Scientist: What are we starting from, and how does it sit?

Colleague: The target is D-alanine--poly(phosphoribitol) ligase subunit 2 from Fournierella: MNEAQFEQKVRCLLAEACGSSAALNEGADLLETGLLDSLALITLLAGLEDMGVEIQPTQVERDAFRTADSIAELCKTFARQAGVVV

Scientist: And the binder is this nanobody, numbered sequentially along its chain: DVQLQESGGGSVQAGGSLTLSCTASGLTFSILFMGWYRQAPGKERELIATILSSGITDYKDSVQGRFIITRDNTGDNTKSTVTLQMNRLKPEDTAVYYCNTYDLRTNRDTWGQGTRVTVSS

Co-folded model of the target and the binder:
Amino acid sequence: MNEAQFEQKVRCLLAEACGSSAALNEGADLLETGLLDSLALITLLAGLEDMGVEIQPTQVERDAFRTADSIAELCKTFARQAGVVV
Amino acid sequence: DVQLQESGGGSVQAGGSLTLSCTASGLTFSILFMGWYRQAPGKERELIATILSSGITDYKDSVQGRFIITRDNTGDNTKSTVTLQMNRLKPEDTAVYYCNTYDLRTNRDTWGQGTRVTVSS
């Protein structure tokens, strides 16, 4: 799949994991608001693994999970490395 | 396998309304979302509306407030009808509209054949 299609799927997965479309709002701080709690993060990472993307959260800057945009960029980086996107 | 059938396309004057329908069958519990894409002449196909399995909706800015995606869950988990109510249509909404599903566990998109919408000024 191309990167734009992949990013859209990641954004859908993020909203599902957080239980709210507020997670996709521009500039929304998912860590400060608590929208991306431990359960949401586990759900997000599991869905990414189903898509072929493995991310070890302990080896990534915490700020990479702060916003929908930063998560999308993080996931695209790992997707390129895994050959999921072209 | 997922089967999608779109209907409801046609021609309408600017300011008018149309309702698109997508009848889906063969849905599984791992479908993450259903959505509508559109492709205008000479442009790339773009996502304009999604509805997640949870019922959460999201819209592209250009259609926010004018288009409404809804899902009819009539009790059969393998079937659904998803609709796109398009209000206050503009000539720039002219496109072929495609229904789509995405299965998270198989990483597989399914597409309808498309339905044409023409908005005259």

Colleague: Yes. All the structures and binding effects here are computed, so they may be mistaken. The binder lies mainly along the target helix running through Q8 to E16. In CDR1, L32 rests on the target's C12, L13 and E16, and F33 on K9 and C12. In CDR2, L52 covers C12, A15 and E16, S53 and S54 hydrogen-bond to E16, and I56 lies on the G19 to S21 stretch. In CDR3, Y102 and D109 meet the target's K9, while L104 reaches G47 and M51. Framework residues Y37 and L47 contact the target's Q8.

Scientist: Tell me plainly whether S54G in the binder helps or harms binding.

Colleague: It harms predicted binding badly. Glycine removes the hydroxyl that can hydrogen-bond to the target's E16 and makes CDR2 more flexible. Either could explain why no reliable binding arrangement emerges.

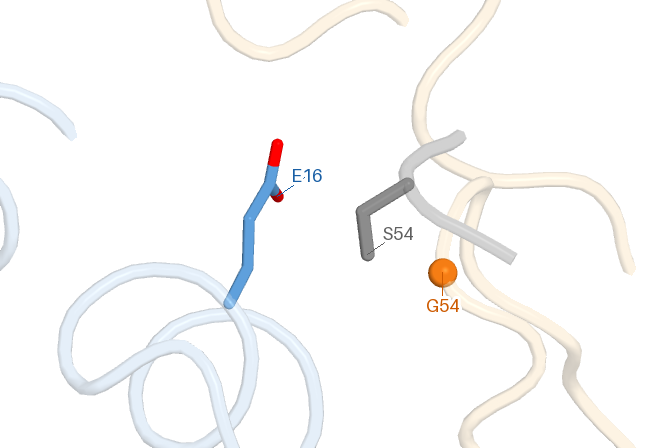
S54G beside the target's E16, with the old side chain gray, the new one orange and target residues blue. Here and below, any dashes link polar atoms that lie close in one sampled model; the discussion ignores those that don't recur across predictions.

Scientist: Should S54H go into the design?

Colleague: No, it is predicted to undermine binding severely, and the binder's placement becomes uncertain. Histidine can donate a hydrogen bond, but its ring probably cannot meet the target's E16 as the compact serine does.

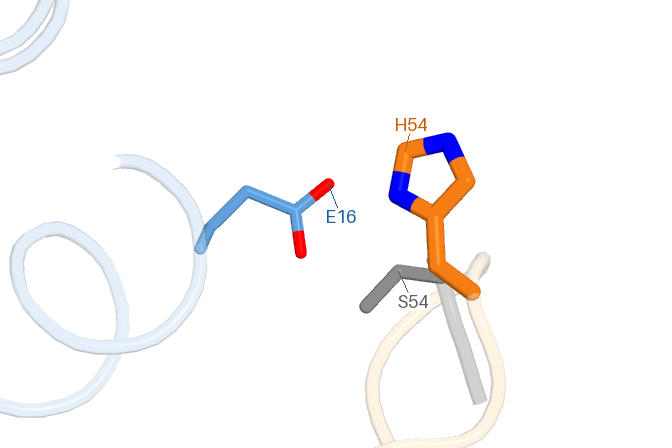
S54H laid onto the earlier design's pose, with the target's E16.

Scientist: Does the binder bind better with L52E?

Colleague: No, far worse in the prediction, with no dependable pose. Leucine covers the target's C12, A15 and E16. Glutamate would put a negative charge on a largely nonpolar patch and next to another acid, which is the likely trouble.

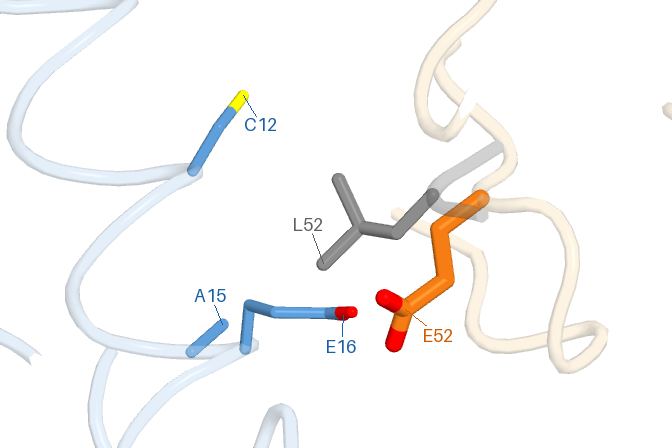
L52E laid onto the earlier design's pose, with the target's C12, A15 and E16.

Scientist: Would you expect L104Y to help engagement?

Colleague: No, I would expect it to hinder engagement. The leucine fits against the target's G47 and M51, whereas the tyrosine variant has no well-defined placement. A large, flat ring may suit that spot less well.

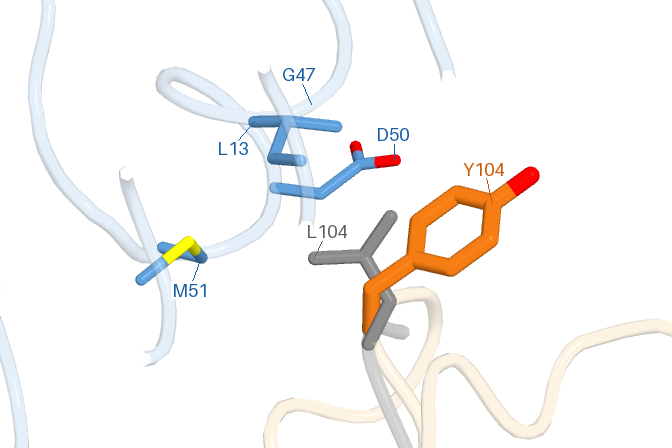
L104Y with the target's L13, G47, D50 and M51.

Scientist: I'm thinking about T57Y. Worth it?

Colleague: Probably not, as binding is predicted to fall sharply and the pose becomes unreliable. This CDR2 threonine only grazes the target's S21, so the contacts don't explain the loss.

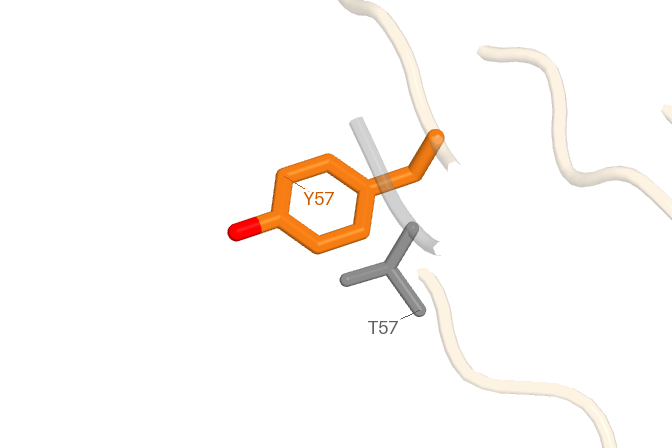
T57Y, with no target residue near enough to be drawn.

Scientist: Does L52V strengthen binding?

Colleague: Yes, it strengthens predicted binding. Valine keeps the contact with the target's C12 but gives up A15 and E16. Meanwhile the binder's T50 gains contact with C12, I56 reaches A15, and D58 forms a salt bridge with the target's R11. The shorter side chain may let its neighbours settle closer. The working design, which later rounds build on, now carries L52V.

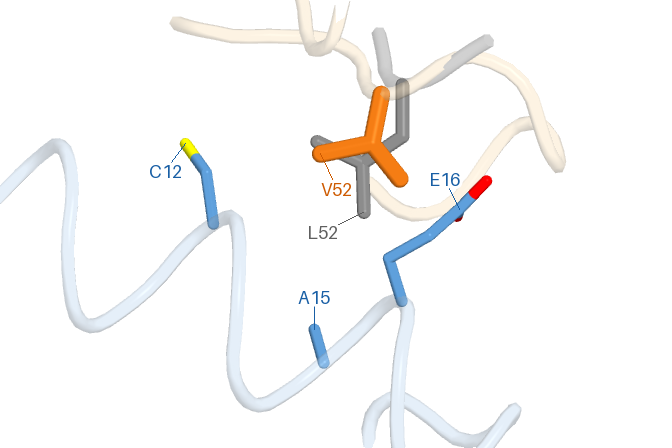
L52V with the target's C12, A15 and E16.

Scientist: Does L32D help or harm?

Colleague: It does great harm to predicted binding, leaving no trustworthy pose. Leucine lies across the target's C12, L13 and E16. Aspartate offers little nonpolar surface and would probably be repelled by E16.

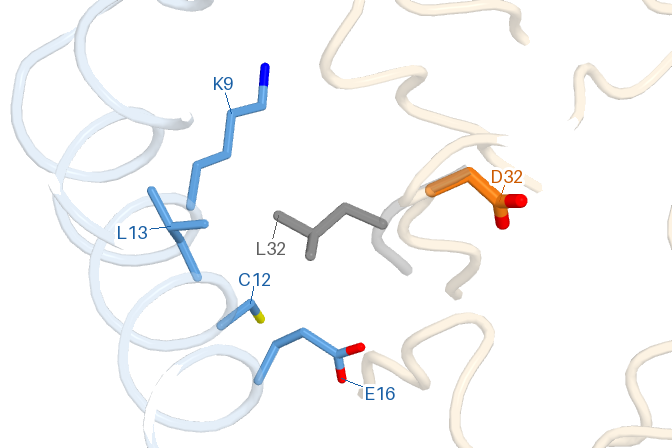
L32D with the target's K9, C12, L13 and E16.

Scientist: Should R105K go in?

Colleague: Yes, it is predicted to boost binding, and it joins L52V in the working design. Both residues are positively charged, and neither holds a consistent contact with the target from this CDR3 position, so the contacts leave the gain unexplained.

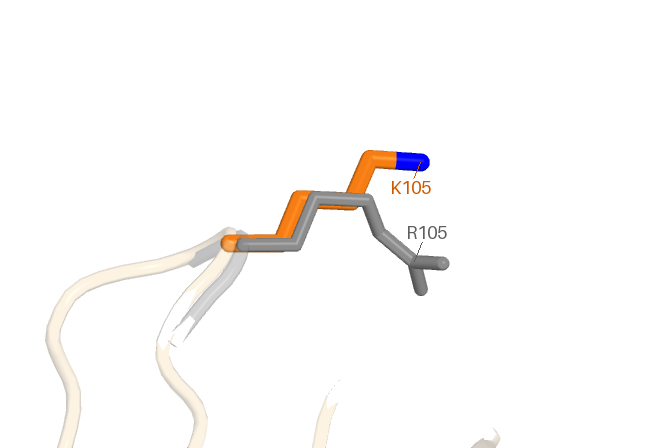
R105K, with no target residue close enough to be shown.

Scientist: Is binding better with S53N?

Colleague: Yes, the prediction is better. Serine hydrogen-bonds to the target's E16 and asparagine only brushes it, but the binder's V52 now rests against E16. A small adjustment of CDR2 may outweigh the lost bond. The working design becomes L52V+S53N+R105K.

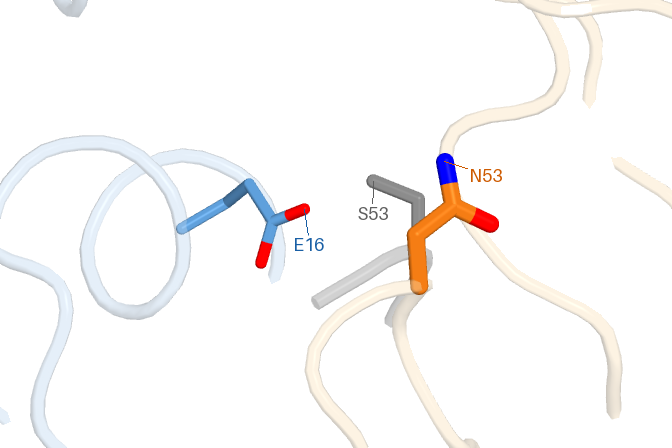
S53N beside the target's E16.

Scientist: Would you expect Y102W to help?

Colleague: No, it should greatly hinder engagement, going by the prediction. Tyrosine lies against the target's K9, and an aromatic ring suits lysine's long carbon chain. Tryptophan is aromatic too, yet yields no settled pose, perhaps because its double ring is too bulky.

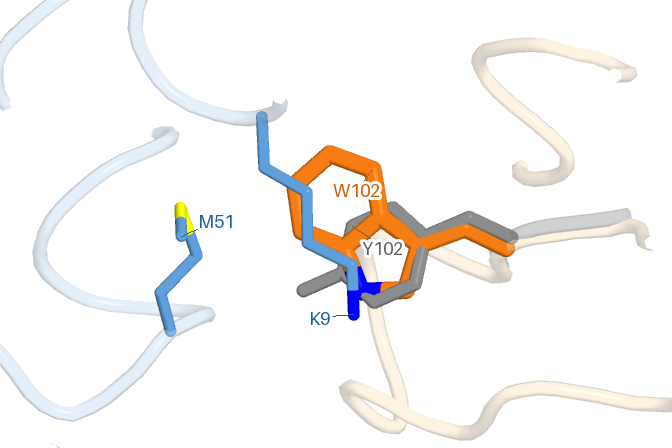
Y102W with the target's K9 and M51.

Scientist: Is L104P worth having?

Colleague: Probably not. A steep drop in binding is predicted, with no clear docking position. In the working design, L104 touches the target's G47, D50 and M51. Proline has less reach and constrains the backbone, so it may both lose that fit and distort CDR3.

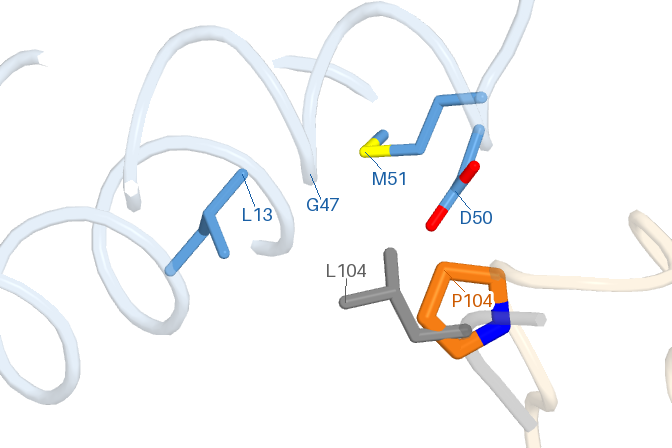
L104P with the target's L13, G47, D50 and M51.

Scientist: Does V52L, restoring the original leucine, strengthen binding?

Colleague: No, predicted binding gets much weaker. Leucine adds the target's A15 to valine's C12 and E16 contacts, the binder's S54 backbone bonds to E16, and I56 reaches G19. But the working design's framework loses its hold on the target's N-terminal end: Y37 against Q5, E44 hydrogen-bonded to N2, and the R45 backbone bonded to Q5. The longer side chain seems to shift the binder, gaining locally at a cost elsewhere.

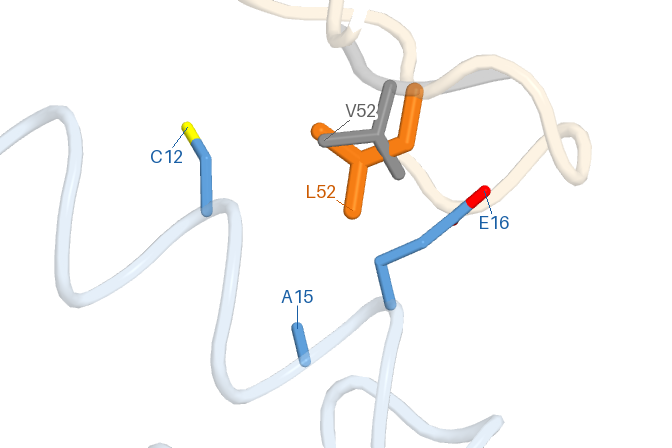
V52L with the target's C12, A15 and E16.

Scientist: Plainly, does F33V help or harm?

Colleague: It harms predicted binding heavily, and the complex has no convincing arrangement. Phenylalanine spans the target's K9 and C12. Valine is also nonpolar, but probably too short to cover both.

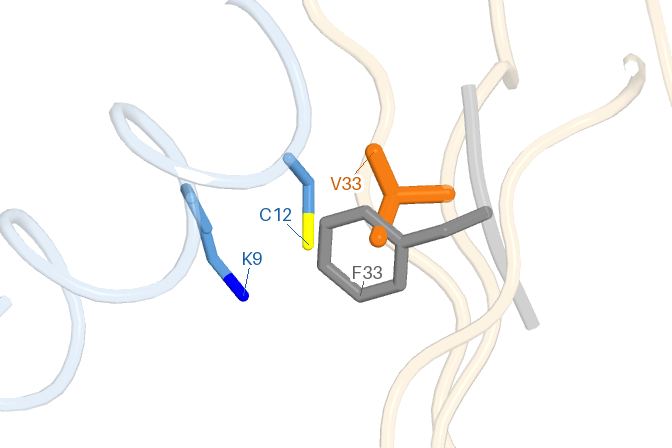
F33V with the target's K9 and C12.

Scientist: Should we take T50Y forward?

Colleague: No, it looks very damaging to predicted binding. Tyrosine touches the target's C12, as threonine does. The binder gains the S54 backbone bond to E16, along with contacts from I56 to G19 and D58 to S21, but again loses the Y37, E44 and R45 contacts with the target's Q5 and N2. Extra bulk over C12 may push the framework away.

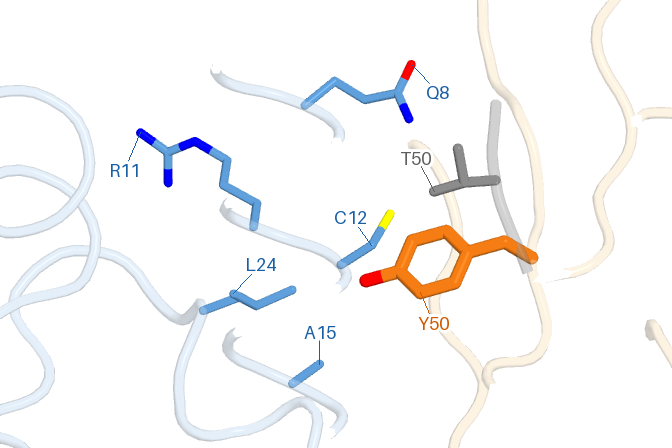
T50Y with the target's Q8, R11, C12, A15 and L24.

Scientist: Does the binder do better with D109F?

Colleague: No, its predicted binding is far worse and its position is uncertain. Aspartate makes a salt bridge with the target's K9. Phenylalanine cannot pair with that charge, which likely accounts for the loss.

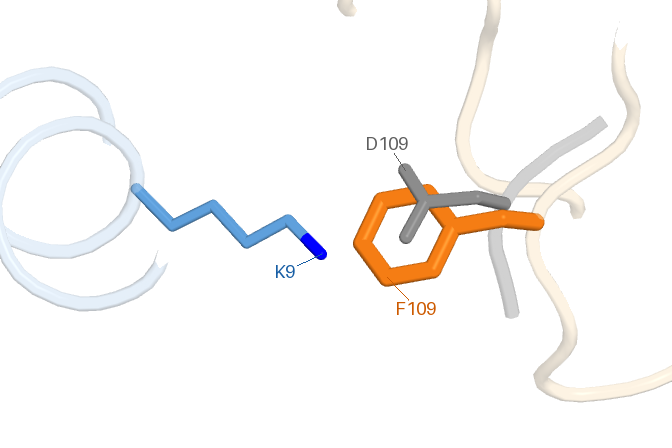
D109F laid onto the earlier design's pose, with the target's K9.

Scientist: Would you expect L104N to help engagement?

Colleague: No, I expect it to hinder engagement greatly. Asparagine trades leucine's fit against the target's G47, D50 and M51 for a hydrogen bond to the G47 backbone. The binder's K105 gains contact with D50, I56 with G19, and the S54 backbone with E16, but the same framework contacts with N2 and Q5 disappear. A polar bond seems a poor substitute for nonpolar contact here.

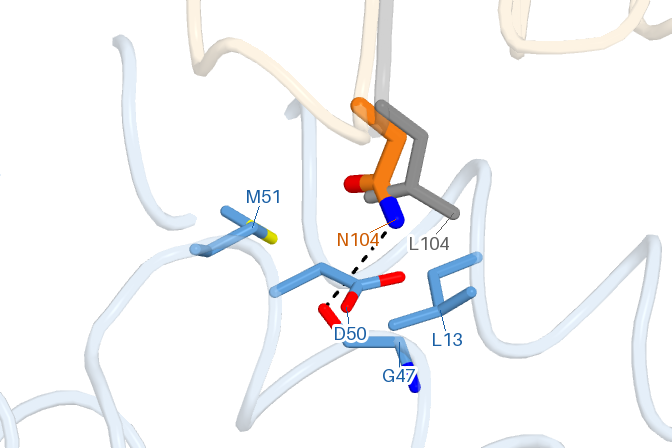
L104N with the target's L13, G47, D50 and M51.

Scientist: Which design comes out best overall?

Colleague: L52V+S53N+R105K, which has a confidently modelled interface and is predicted to bind far better than the start: DVQLQESGGGSVQAGGSLTLSCTASGLTFSILFMGWYRQAPGKERELIATIVNSGITDYKDSVQGRFIITRDNTGDNTKSTVTLQMNRLKPEDTAVYYCNTYDLKTNRDTWGQGTRVTVSS

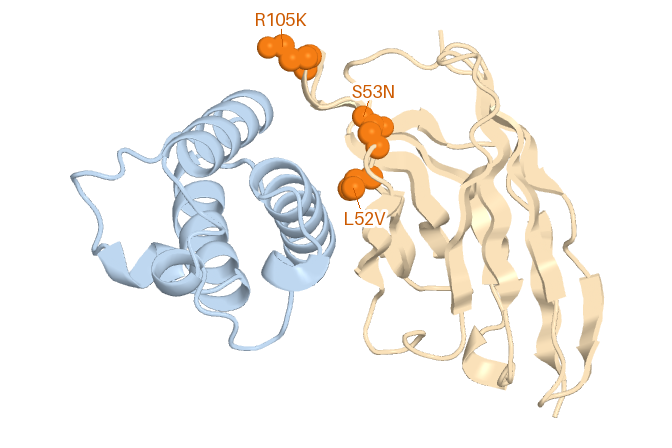
The whole final complex, with the target pale blue, the binder pale orange and the side chains that differ from the start as orange spheres.

Scientist: So what does this target want from a binder?

Colleague: The predictions favor closely fitted, mostly nonpolar cover around the target's C12: leucine at binder position 32, phenylalanine at 33, and compact residues at 50 and 52, namely threonine and valine. They favor Y102 and the acidic D109 against the target's K9, serine at 54 for E16, and leucine at 104 against G47, D50 and M51. Asparagine at 53 and lysine at 105 are preferred for less clear reasons.

Around that core, the binder's D58 pairs with the target's R11, I56 lies on A15, S20 and S21, N107 bonds to the M51 backbone, and the framework holds N2, Q5 and Q8, though no mutation tests those binder residues directly. The predictions argue against acids near the target's E16, extra bulk at binder positions 50, 52, 54, 57, 102 or 104, trimming F33 or S54, and giving up the K9 salt bridge. They also disfavor proline or asparagine at 104, and new local contacts that come at the expense of the framework's hold.